Editing a nanobody against a DUF5666 domain

The target is a DUF5666 domain-containing protein from Chloroflexota: MALILFQFAVLSCAKAMTDSDLGIDRGLVSEVSALSLTTVNWFEIEAEAGTVIRFRAEGSLGEFTPSHLRQHMITGEPVLVSFVIRKGEKIAIEVEDSSLP

The starting nanobody is: QVQLQESGGGLVQAGGSLRLSCAKSGRSSGRNIMGWFRQAPGKEREFVAAITGLGVLTNYADSVKGRFTILRDKGMNTAYLQMNSLEPEDTAVYYCAALEAGYTIGSGGFFWGQGTQVTVSS

The predicted pose of the binder on its target:
């Protein structure tokens, strides 16, 4: 069922889905898992109120290599993570520095 | 407060083109996912297109795919909707939207512009 062009993962509600649900979260990097020096497997952020959110990576996150994400853990500088949801998982699409304090 | 100001709407013949612009200003947690929605008379507001903060991902409603292109300037505070091959069915008020951190398009959590009218005549 939920497969065609597969950005629409959800119910058959006529106006509900346009693609896999796209979102953005902000937080402090708290854990990083790497597949290689340049390829992130998954990472976690701690959002406001202490909620931990895991993201899987399915490809390059640009400048946000595993070491860059770990640098954010050390410095405490927050990130913004844009993601899509697939099969209940958040897949990171892009990561950037958060510009607000 | 994020503030959004649309421009570029107007009247155009079927088959024509328009480019909408949306300027984002005010304080936010960073660059937002920006997008466009539209509302025809008597219908619910519907998704048209979205672009991520760095522009890595763009997404479109099926009804506009191949005809509309969403773009974002390098300053990251202006989004554009290039609308080509316009049809009378594209007639609507077009709203710029910015998604707040902690939300998805499906869950809501948008800041909205005031809307700009696009009218496509046959």
């Amino acid at each position: 069922m939920a497969l065609i062009l597969f950005q629409f993962a959800v119910l058959s509600c006529a106006k509900a889905m346009t693609d896999s649900d796209l979102g953005i979260d902000r937080g402090l990097v708290s854990e990083v898992s790497a597949l290689s020096l340049t390829t992130v497997n998954w990472f976690e952020i701690e959002a406001e109120a202490g909620t931990v959110i895991r993201f899987r990576a399915e490809g390059s996150l640009g400048e946000f290599t595993p070491s860059h994400l770990r640098q954010h853990m050390i410095t405490g500088e927050p990130v913004l993570v844009s993601f899509v949801i697939r099969k209940g998982e958040k897949i990171a699409i892009e990561v950037e520095d958060s510009s607000l304090p | 407060q994020v503030q959004l100001q649309e421009s570029g709407g107007g009247l155009v013949q079927a088959g024509g083109s328009l480019r909408l612009s949306c300027a984002k200003s005010g304080r936010s947690s960073g660059r937002n996912i920006m997008g466009w929605f539209r509302q025809a008379p008597g219908k619910e507001r519907e998704f048209v297109a979205a672009i991520t903060g760095l522009g890595v991902l763009t997404n479109y409603a099926d009804s506009v795919k191949g005809r509309f292109t969403i773009l974002r300037d390098k300053g990251m505070n202006t989004a554009y909707l290039q609308m080509n091959s316009l049809e009378p069915e594209d007639t609507a008020v077009y709203y710029c939207a910015a998604l707040e951190a902690g939300y998805t398009i499906g869950s809501g959590g948008f800041f909205w512009g005031q809307g700009t009218q696009v009218t496509v005549s046959s």

Residues are numbered sequentially along each chain, not by an antibody scheme. The site comprises target strands around Leu22, Ser82 and Glu94, plus a loop at Ser98 to Leu100. The binder's CDR1 reaches that loop and Glu96, CDR2 gathers around Glu94, and CDR3 pairs its backbone with the Leu22 strand. Every structure and effect described here comes from computational prediction, not measurement. The starting nanobody is the first working design, and all edits are to the binder.

1. What follows from Thr52 to Glu and Gly55 to Ser in CDR2, with Ser107 to Asn in CDR3? Predicted binding is greatly reduced, and the mutant cannot be placed reliably. Thr52 originally hydrogen-bonds to the target's Glu94, so a glutamate here might repel its former partner, though the edits cannot be separated.

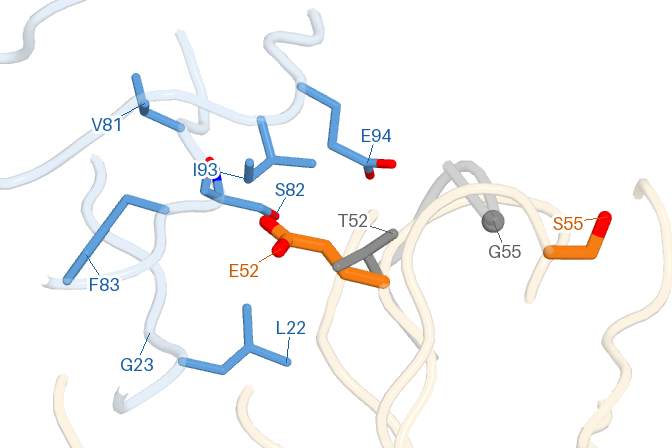
Thr52 to Glu and Gly55 to Ser, overlaid on the earlier pose near target Leu22, Ser82 and Glu94, with old side chains gray, new ones orange and target residues blue. Only one of the repeated predictions is pictured each time, with dashes for its possible hydrogen bonds; the text counts only contacts that most of the models share.

2. What does Ile33 to Leu do in CDR1? It comes out ahead in the prediction and becomes the working design. Isoleucine rests against the target's Leu22, Gly23 and Ile24, whereas leucine keeps only Leu22. Both suit a hydrophobic patch, and the contacts do not explain the gain.

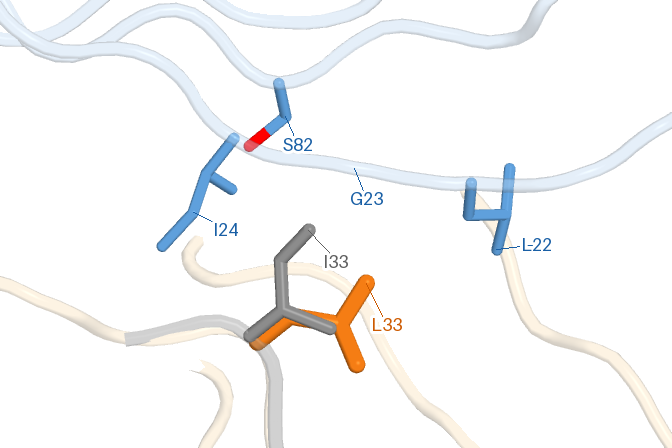
Ile33 to Leu beside target Leu22, Gly23 and Ile24.

3. How about Arg31 to Tyr in CDR1, with Val56 to Arg and Leu57 to Tyr in CDR2? The combination is predicted to be neutral and is not kept. The pose shifts, and the salt bridge from position 31 to the target's Glu96 disappears. Tyr57 extends from the target's Leu22 to Val84 and Ile93, so losses and gains may cancel.

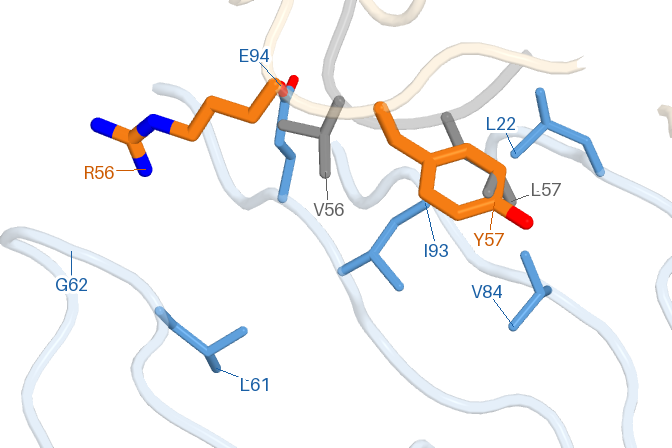
Val56 to Arg and Leu57 to Tyr near target Leu22, Val84, Ile93 and Glu94.

4. Where do Ser28 to Thr in CDR1, and Ile105 to Val and Phe110 to Tyr in CDR3, leave the design? Far behind in the prediction. Val105 keeps its backbone pairing with the target's Leu22, but neighbouring Thr104 and Gly106 lose their hydrogen bonds to the target's Asp21. Neither Thr28 nor Tyr110 makes steady contact, so a disturbed CDR3 is a plausible cause.

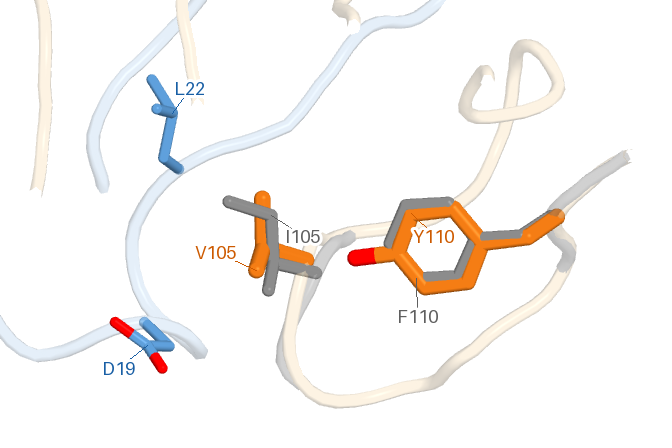
Ile105 to Val and Phe110 to Tyr, with the old binder overlaid on the new pose and target Asp19 and Leu22 drawn.

5. What happens with Ser29 to Pro and Leu33 to Ile in CDR1, plus Leu54 to Tyr in CDR2? Predicted binding is improved, and this mutant becomes the working design. Where serine only grazes the target, Pro29 settles against its Arg26, Leu80 and Leu100 and makes backbone hydrogen bonds to Ser98 and Ser99. Tyr54, like leucine, lies against the target's Glu94 and Glu96, while Ile33 regains Gly23. Closer CDR1 contact may help, but the credit is shared.

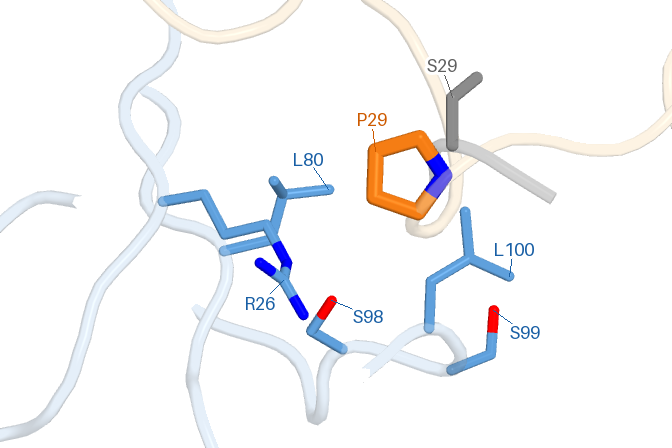
Ser29 to Pro among target Arg26, Leu80, Ser98, Ser99 and Leu100.

6. How does CDR2 respond to Thr52 to Asn, Tyr54 to Met and Asn59 to Arg? The set is predicted to be strongly deleterious. Arg59 gains a salt bridge to the target's Asp21, but Met54 loses tyrosine's contact with Glu96 and its backbone bond to Glu94. CDR1 also lets go of the target's Ser99. The new charge pair apparently cannot compensate.

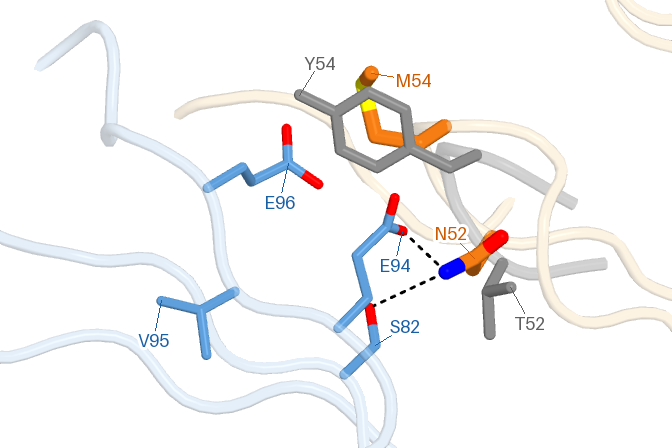
Tyr54 to Met and Thr52 to Asn near target Ser82, Glu94 and Glu96.

7. And Tyr54 to Leu by itself in CDR2? It comes out behind in the prediction. Leucine holds the target's Glu94 but no longer reaches Glu96, and hydrogen bonds to its Ser99 and Asp21 lapse elsewhere. In this setting, the broad ring may cover the glutamate side chains better.

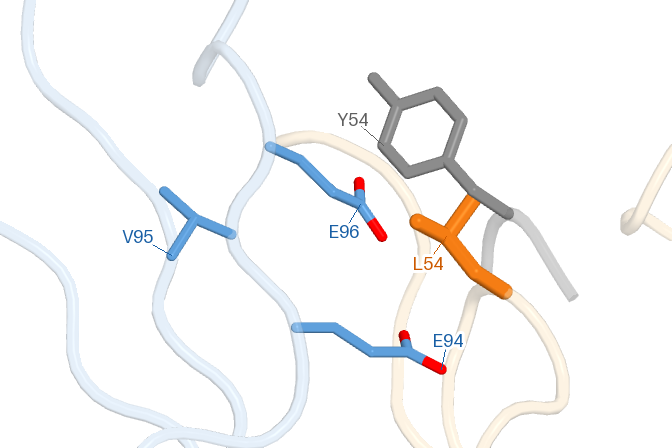
Tyr54 to Leu beside target Glu94, Val95 and Glu96.

8. What comes of Pro29 to Asp in CDR1, Leu57 to Tyr in CDR2 and Gly106 to Ser in CDR3? Together they are predicted to be beneficial, and all enter the working design. Asp29 forms a salt bridge with the target's Arg26 and hydrogen-bonds to Ser98 and the backbone of Ser99 and Leu100, polar partners well suited to a carboxylate. Ser106 adds a side-chain bond to the target's Asp21, while Tyr57 retains leucine's hydrophobic contacts. No single edit can claim the gain.

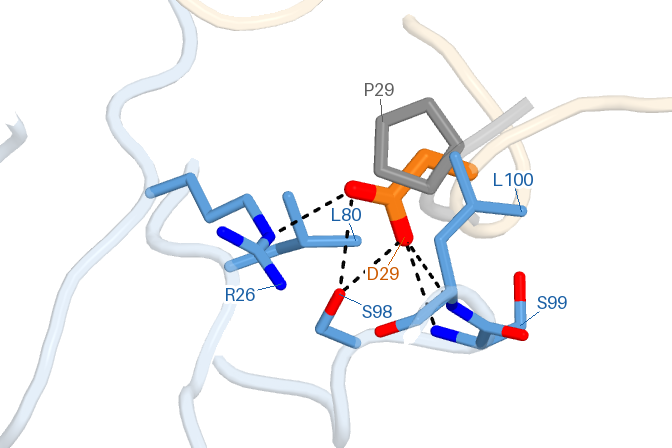
Pro29 to Asp among target Arg26, Leu80, Ser98, Ser99 and Leu100.

9. Does Val56 to Arg matter on its own in CDR2? Predicted binding is essentially unchanged, and valine stays. Arginine gives up the target's Ile93 but keeps the backbone bond to Glu94, suggesting that the main chain matters most here.

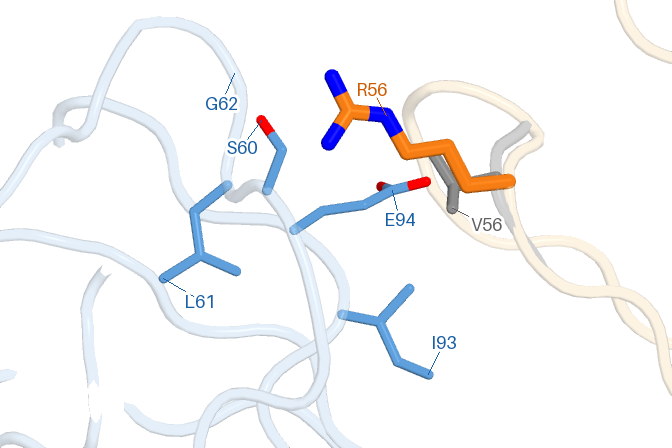
Val56 to Arg near target Ile93 and Glu94.

10. What about Tyr103 to Leu in CDR3? Predicted binding is reduced. Backbone pairing with the target's Ile24 survives, although the binder's Thr104 loses contact with target Leu22. The ring may help shape the loop, but the contacts leave this uncertain.

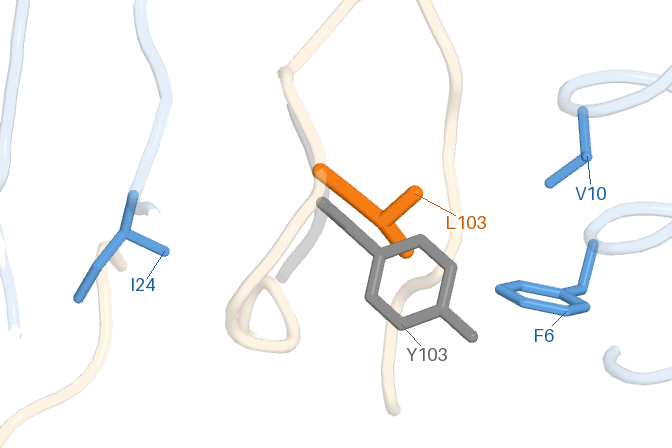
Tyr103 to Leu near target Phe6, Val10 and Ile24, with the old binder overlaid on the new pose.

11. How do Ser28 to Gly in CDR1, Gly55 to Asp in CDR2 and Gly102 to Phe in CDR3 fare? The mutant falls far behind in the prediction. Phe102 adds contact with the target's Asp25, Arg26 and Ala47. However, Asp55 loses glycine's backbone bond to the target's Glu94, and the binder's Arg31 loses its salt bridge. Replacing glycines may strain these loops.

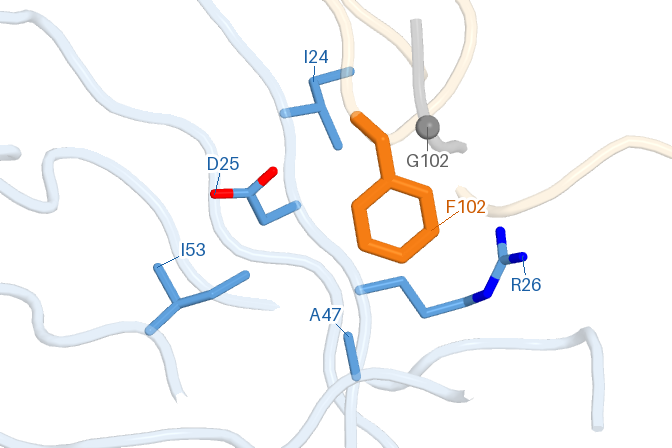
Gly102 to Phe near target Ile24, Asp25, Arg26 and Ala47.

12. What is the effect of Gly53 to Lys in CDR2? It is predicted to be deleterious. Lysine keeps the backbone bond to the target's Glu94 and gains a salt bridge to Glu96, but the binder's Asp29 parts from target Arg26 and Leu80. A side chain here seems to unsettle CDR1.

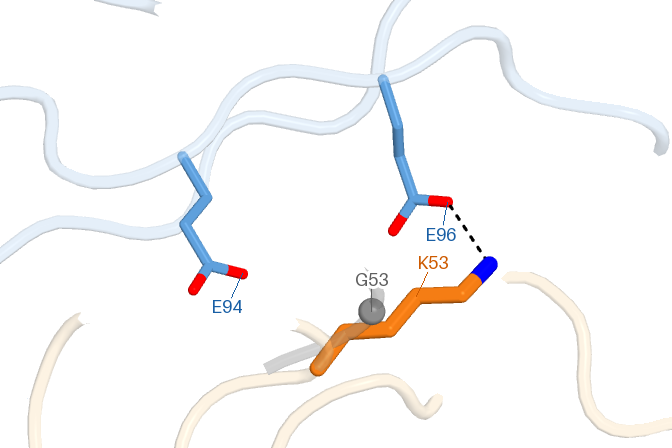
Gly53 to Lys beside target Glu94 and Glu96.

13. What does Leu99 to Tyr do in CDR3? Predicted binding is sharply reduced. Leucine sits against the target's Gly23, whereas tyrosine only brushes Leu22 and Ile24. With no other edit involved, the likely reading is that the larger ring fits this spot poorly.

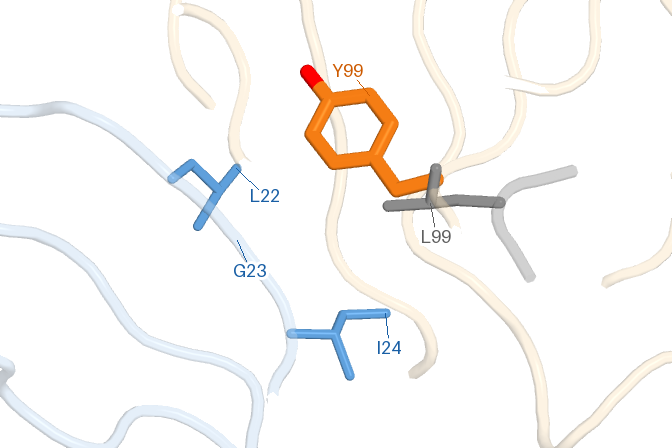
Leu99 to Tyr near target Leu22, Gly23 and Ile24.

14. Suppose Arg31 to Tyr in CDR1 joins Tyr54 to Leu in CDR2 and Tyr103 to Phe in CDR3? The mutant comes out about level in the prediction and is not adopted. Tyr31 abandons the target's Glu96, but the binder's Asn32 and Leu54 now reach it, perhaps compensating. Phe103 preserves both a ring and the backbone pairing with target Ile24. The cost of Leu54 thus appears to depend on context.

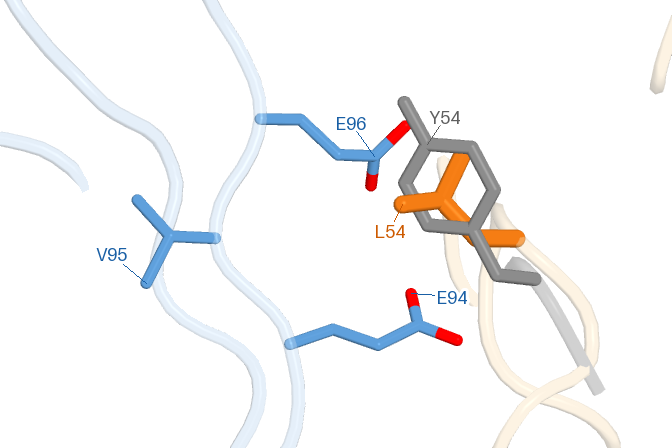
Tyr54 to Leu with target Glu94, Val95 and Glu96.

15. What results from Asp29 to Pro and Gly30 to His in CDR1, with Tyr103 to Leu in CDR3? The prediction puts this mutant well behind, by a large margin. His30 takes up contact with the target's Leu80 and Ser98, while Pro29 loses aspartate's salt bridge and hydrogen bonds. Proline fits earlier beside glycine, so its new neighbour may matter, and Leu103 is already unfavorable alone.

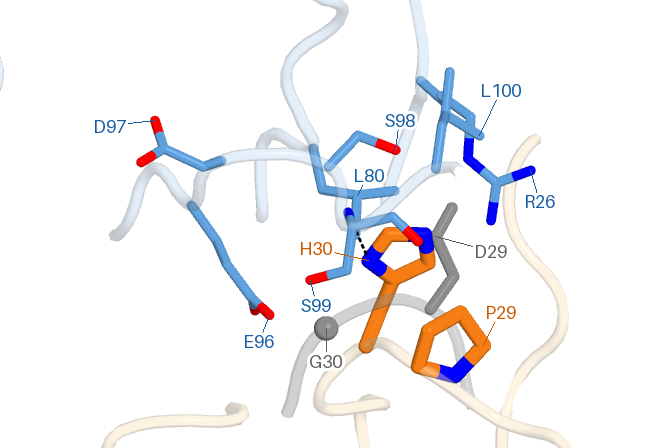
Asp29 to Pro and Gly30 to His near target Arg26, Leu80, Ser98 and Ser99.

16. How about Arg27 to Ile in CDR1, Gly55 to Phe in CDR2 and Gly102 to Glu in CDR3? They are predicted to be strongly deleterious. Positions 55 and 102 keep their backbone bonds, but Glu102 approaches the target's Glu48, where like charges may repel. Ile27 makes no lasting contact, and CDR1 loses bonds to the target's Ser99 and Leu100.

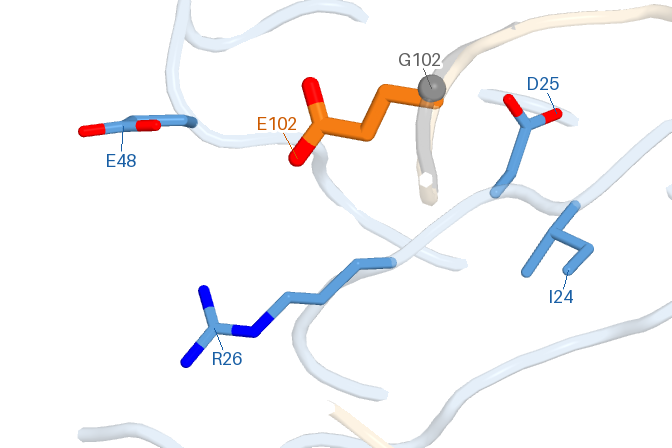
Gly102 to Glu near target Ile24, Arg26 and Glu48.

17. What follows from Asn32 to Asp and Ile33 to Thr in CDR1, with Tyr54 to Asp in CDR2? Predicted binding is greatly reduced. Thr33 largely withdraws from the target's Leu22, Gly23 and Ile24. Asp54 puts negative charge beside the target's Glu94, which loses backbone bonds from binder residues 55 and 56. Both lost hydrophobic contact and repulsion could contribute.

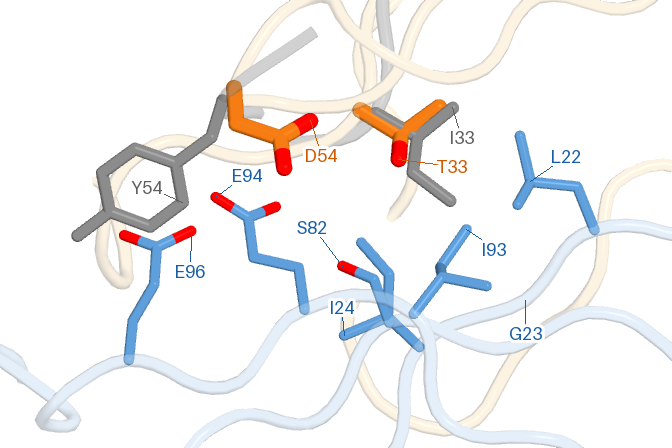
Ile33 to Thr and Tyr54 to Asp near target Leu22, Ile24, Glu94 and Glu96.

18. Where does Arg31 to Ser in CDR1 lead when joined by Ala50 to Asp and Gly53 to Phe in CDR2? The mutant lands far behind in the prediction. Ser31 loses the target's Glu96, which Phe53 now touches, and Asp50 sits marginally against hydrophobic Leu22. As with Lys53, the binder's Asp29 separates from target Arg26, again hinting that position 53 has little room.

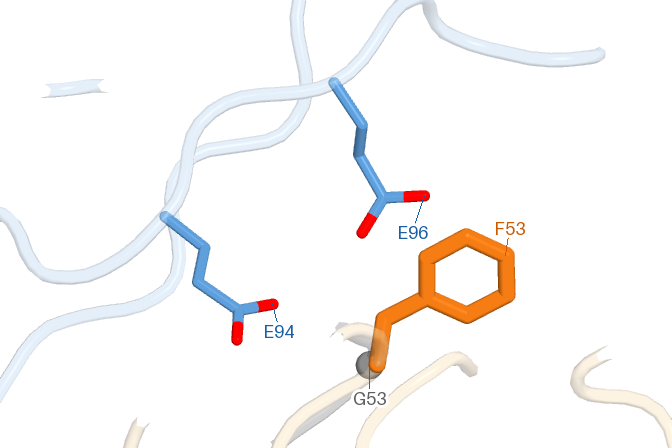
Gly53 to Phe beside target Glu94 and Glu96, with the old binder overlaid on the new pose.

19. What do Arg31 to Ser in CDR1, Tyr54 to Asn in CDR2 and Gly102 to Tyr in CDR3 produce? Predicted binding is steeply reduced. Asn54 adds a hydrogen bond to the target's Glu94, and Tyr102 reaches its Asp25, Arg26 and Ala47. Yet the salt bridge to target Glu96 goes, along with backbone bonds to Ser99 and Glu94. The new contacts apparently do not replace the old.

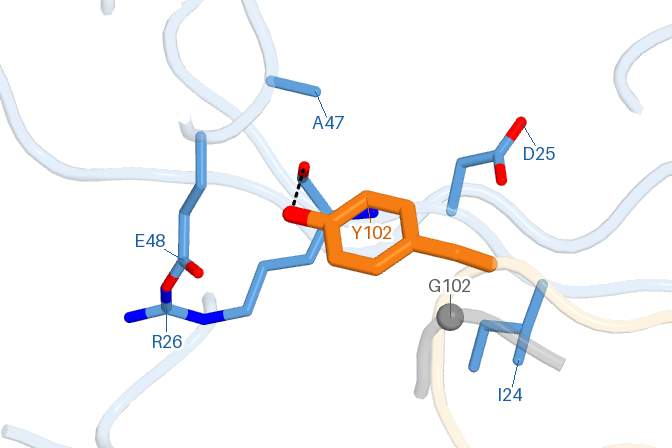
Gly102 to Tyr near target Asp25, Arg26 and Ala47.

The best design overall is mutant 8, which comes out far ahead of the start in the prediction, with a confidently modelled interface. It carries Ser29 to Asp, Leu54 to Tyr, Leu57 to Tyr and Gly106 to Ser, and has Ile33 restored.

Its sequence is: QVQLQESGGGLVQAGGSLRLSCAKSGRSDGRNIMGWFRQAPGKEREFVAAITGYGVYTNYADSVKGRFTILRDKGMNTAYLQMNSLEPEDTAVYYCAALEAGYTISSGGFFWGQGTQVTVSS

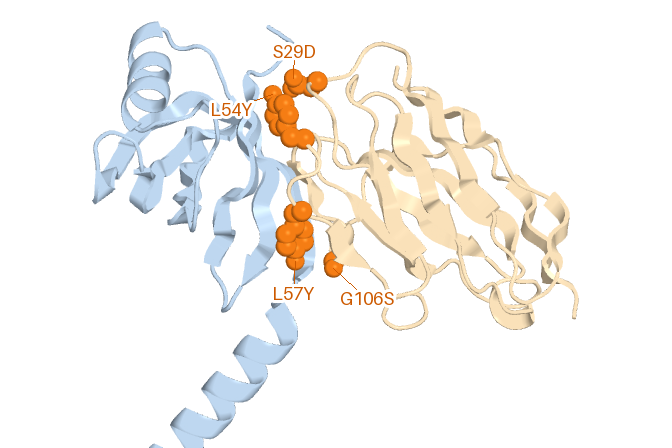
The final complex, with the target pale blue, the binder pale orange and side chains that differ from the start as orange spheres.

What does this target want from a binder? The predictions favor backbone hydrogen bonds from CDR3 positions 102 to 106 to the target's Asp21, Leu22 and Ile24, and from CDR2 positions 53 to 56 to its Glu94. Around these, they favor isoleucine or leucine at binder position 33, leucine at 99, tyrosine at 54, an aromatic ring at 103, and hydrophobic side chains at 57 and 105. The preferred design also pairs Asp29 with the target's Arg26, Thr52 with Glu94, and Thr104 and Ser106 with Asp21. Its Arg31 bridges to the target's Glu96, though tyrosine is tolerated there in some combinations, and position 56 accepts valine or arginine.

The predictions discourage replacing Gly53 or enlarging Leu99 to tyrosine. With less certainty, because those edits come in groups, they also discourage replacing Gly55 or Gly102 and placing acidic side chains beside the target's glutamates. An added contact or salt bridge often brings no predicted benefit when the loops lose their hold elsewhere.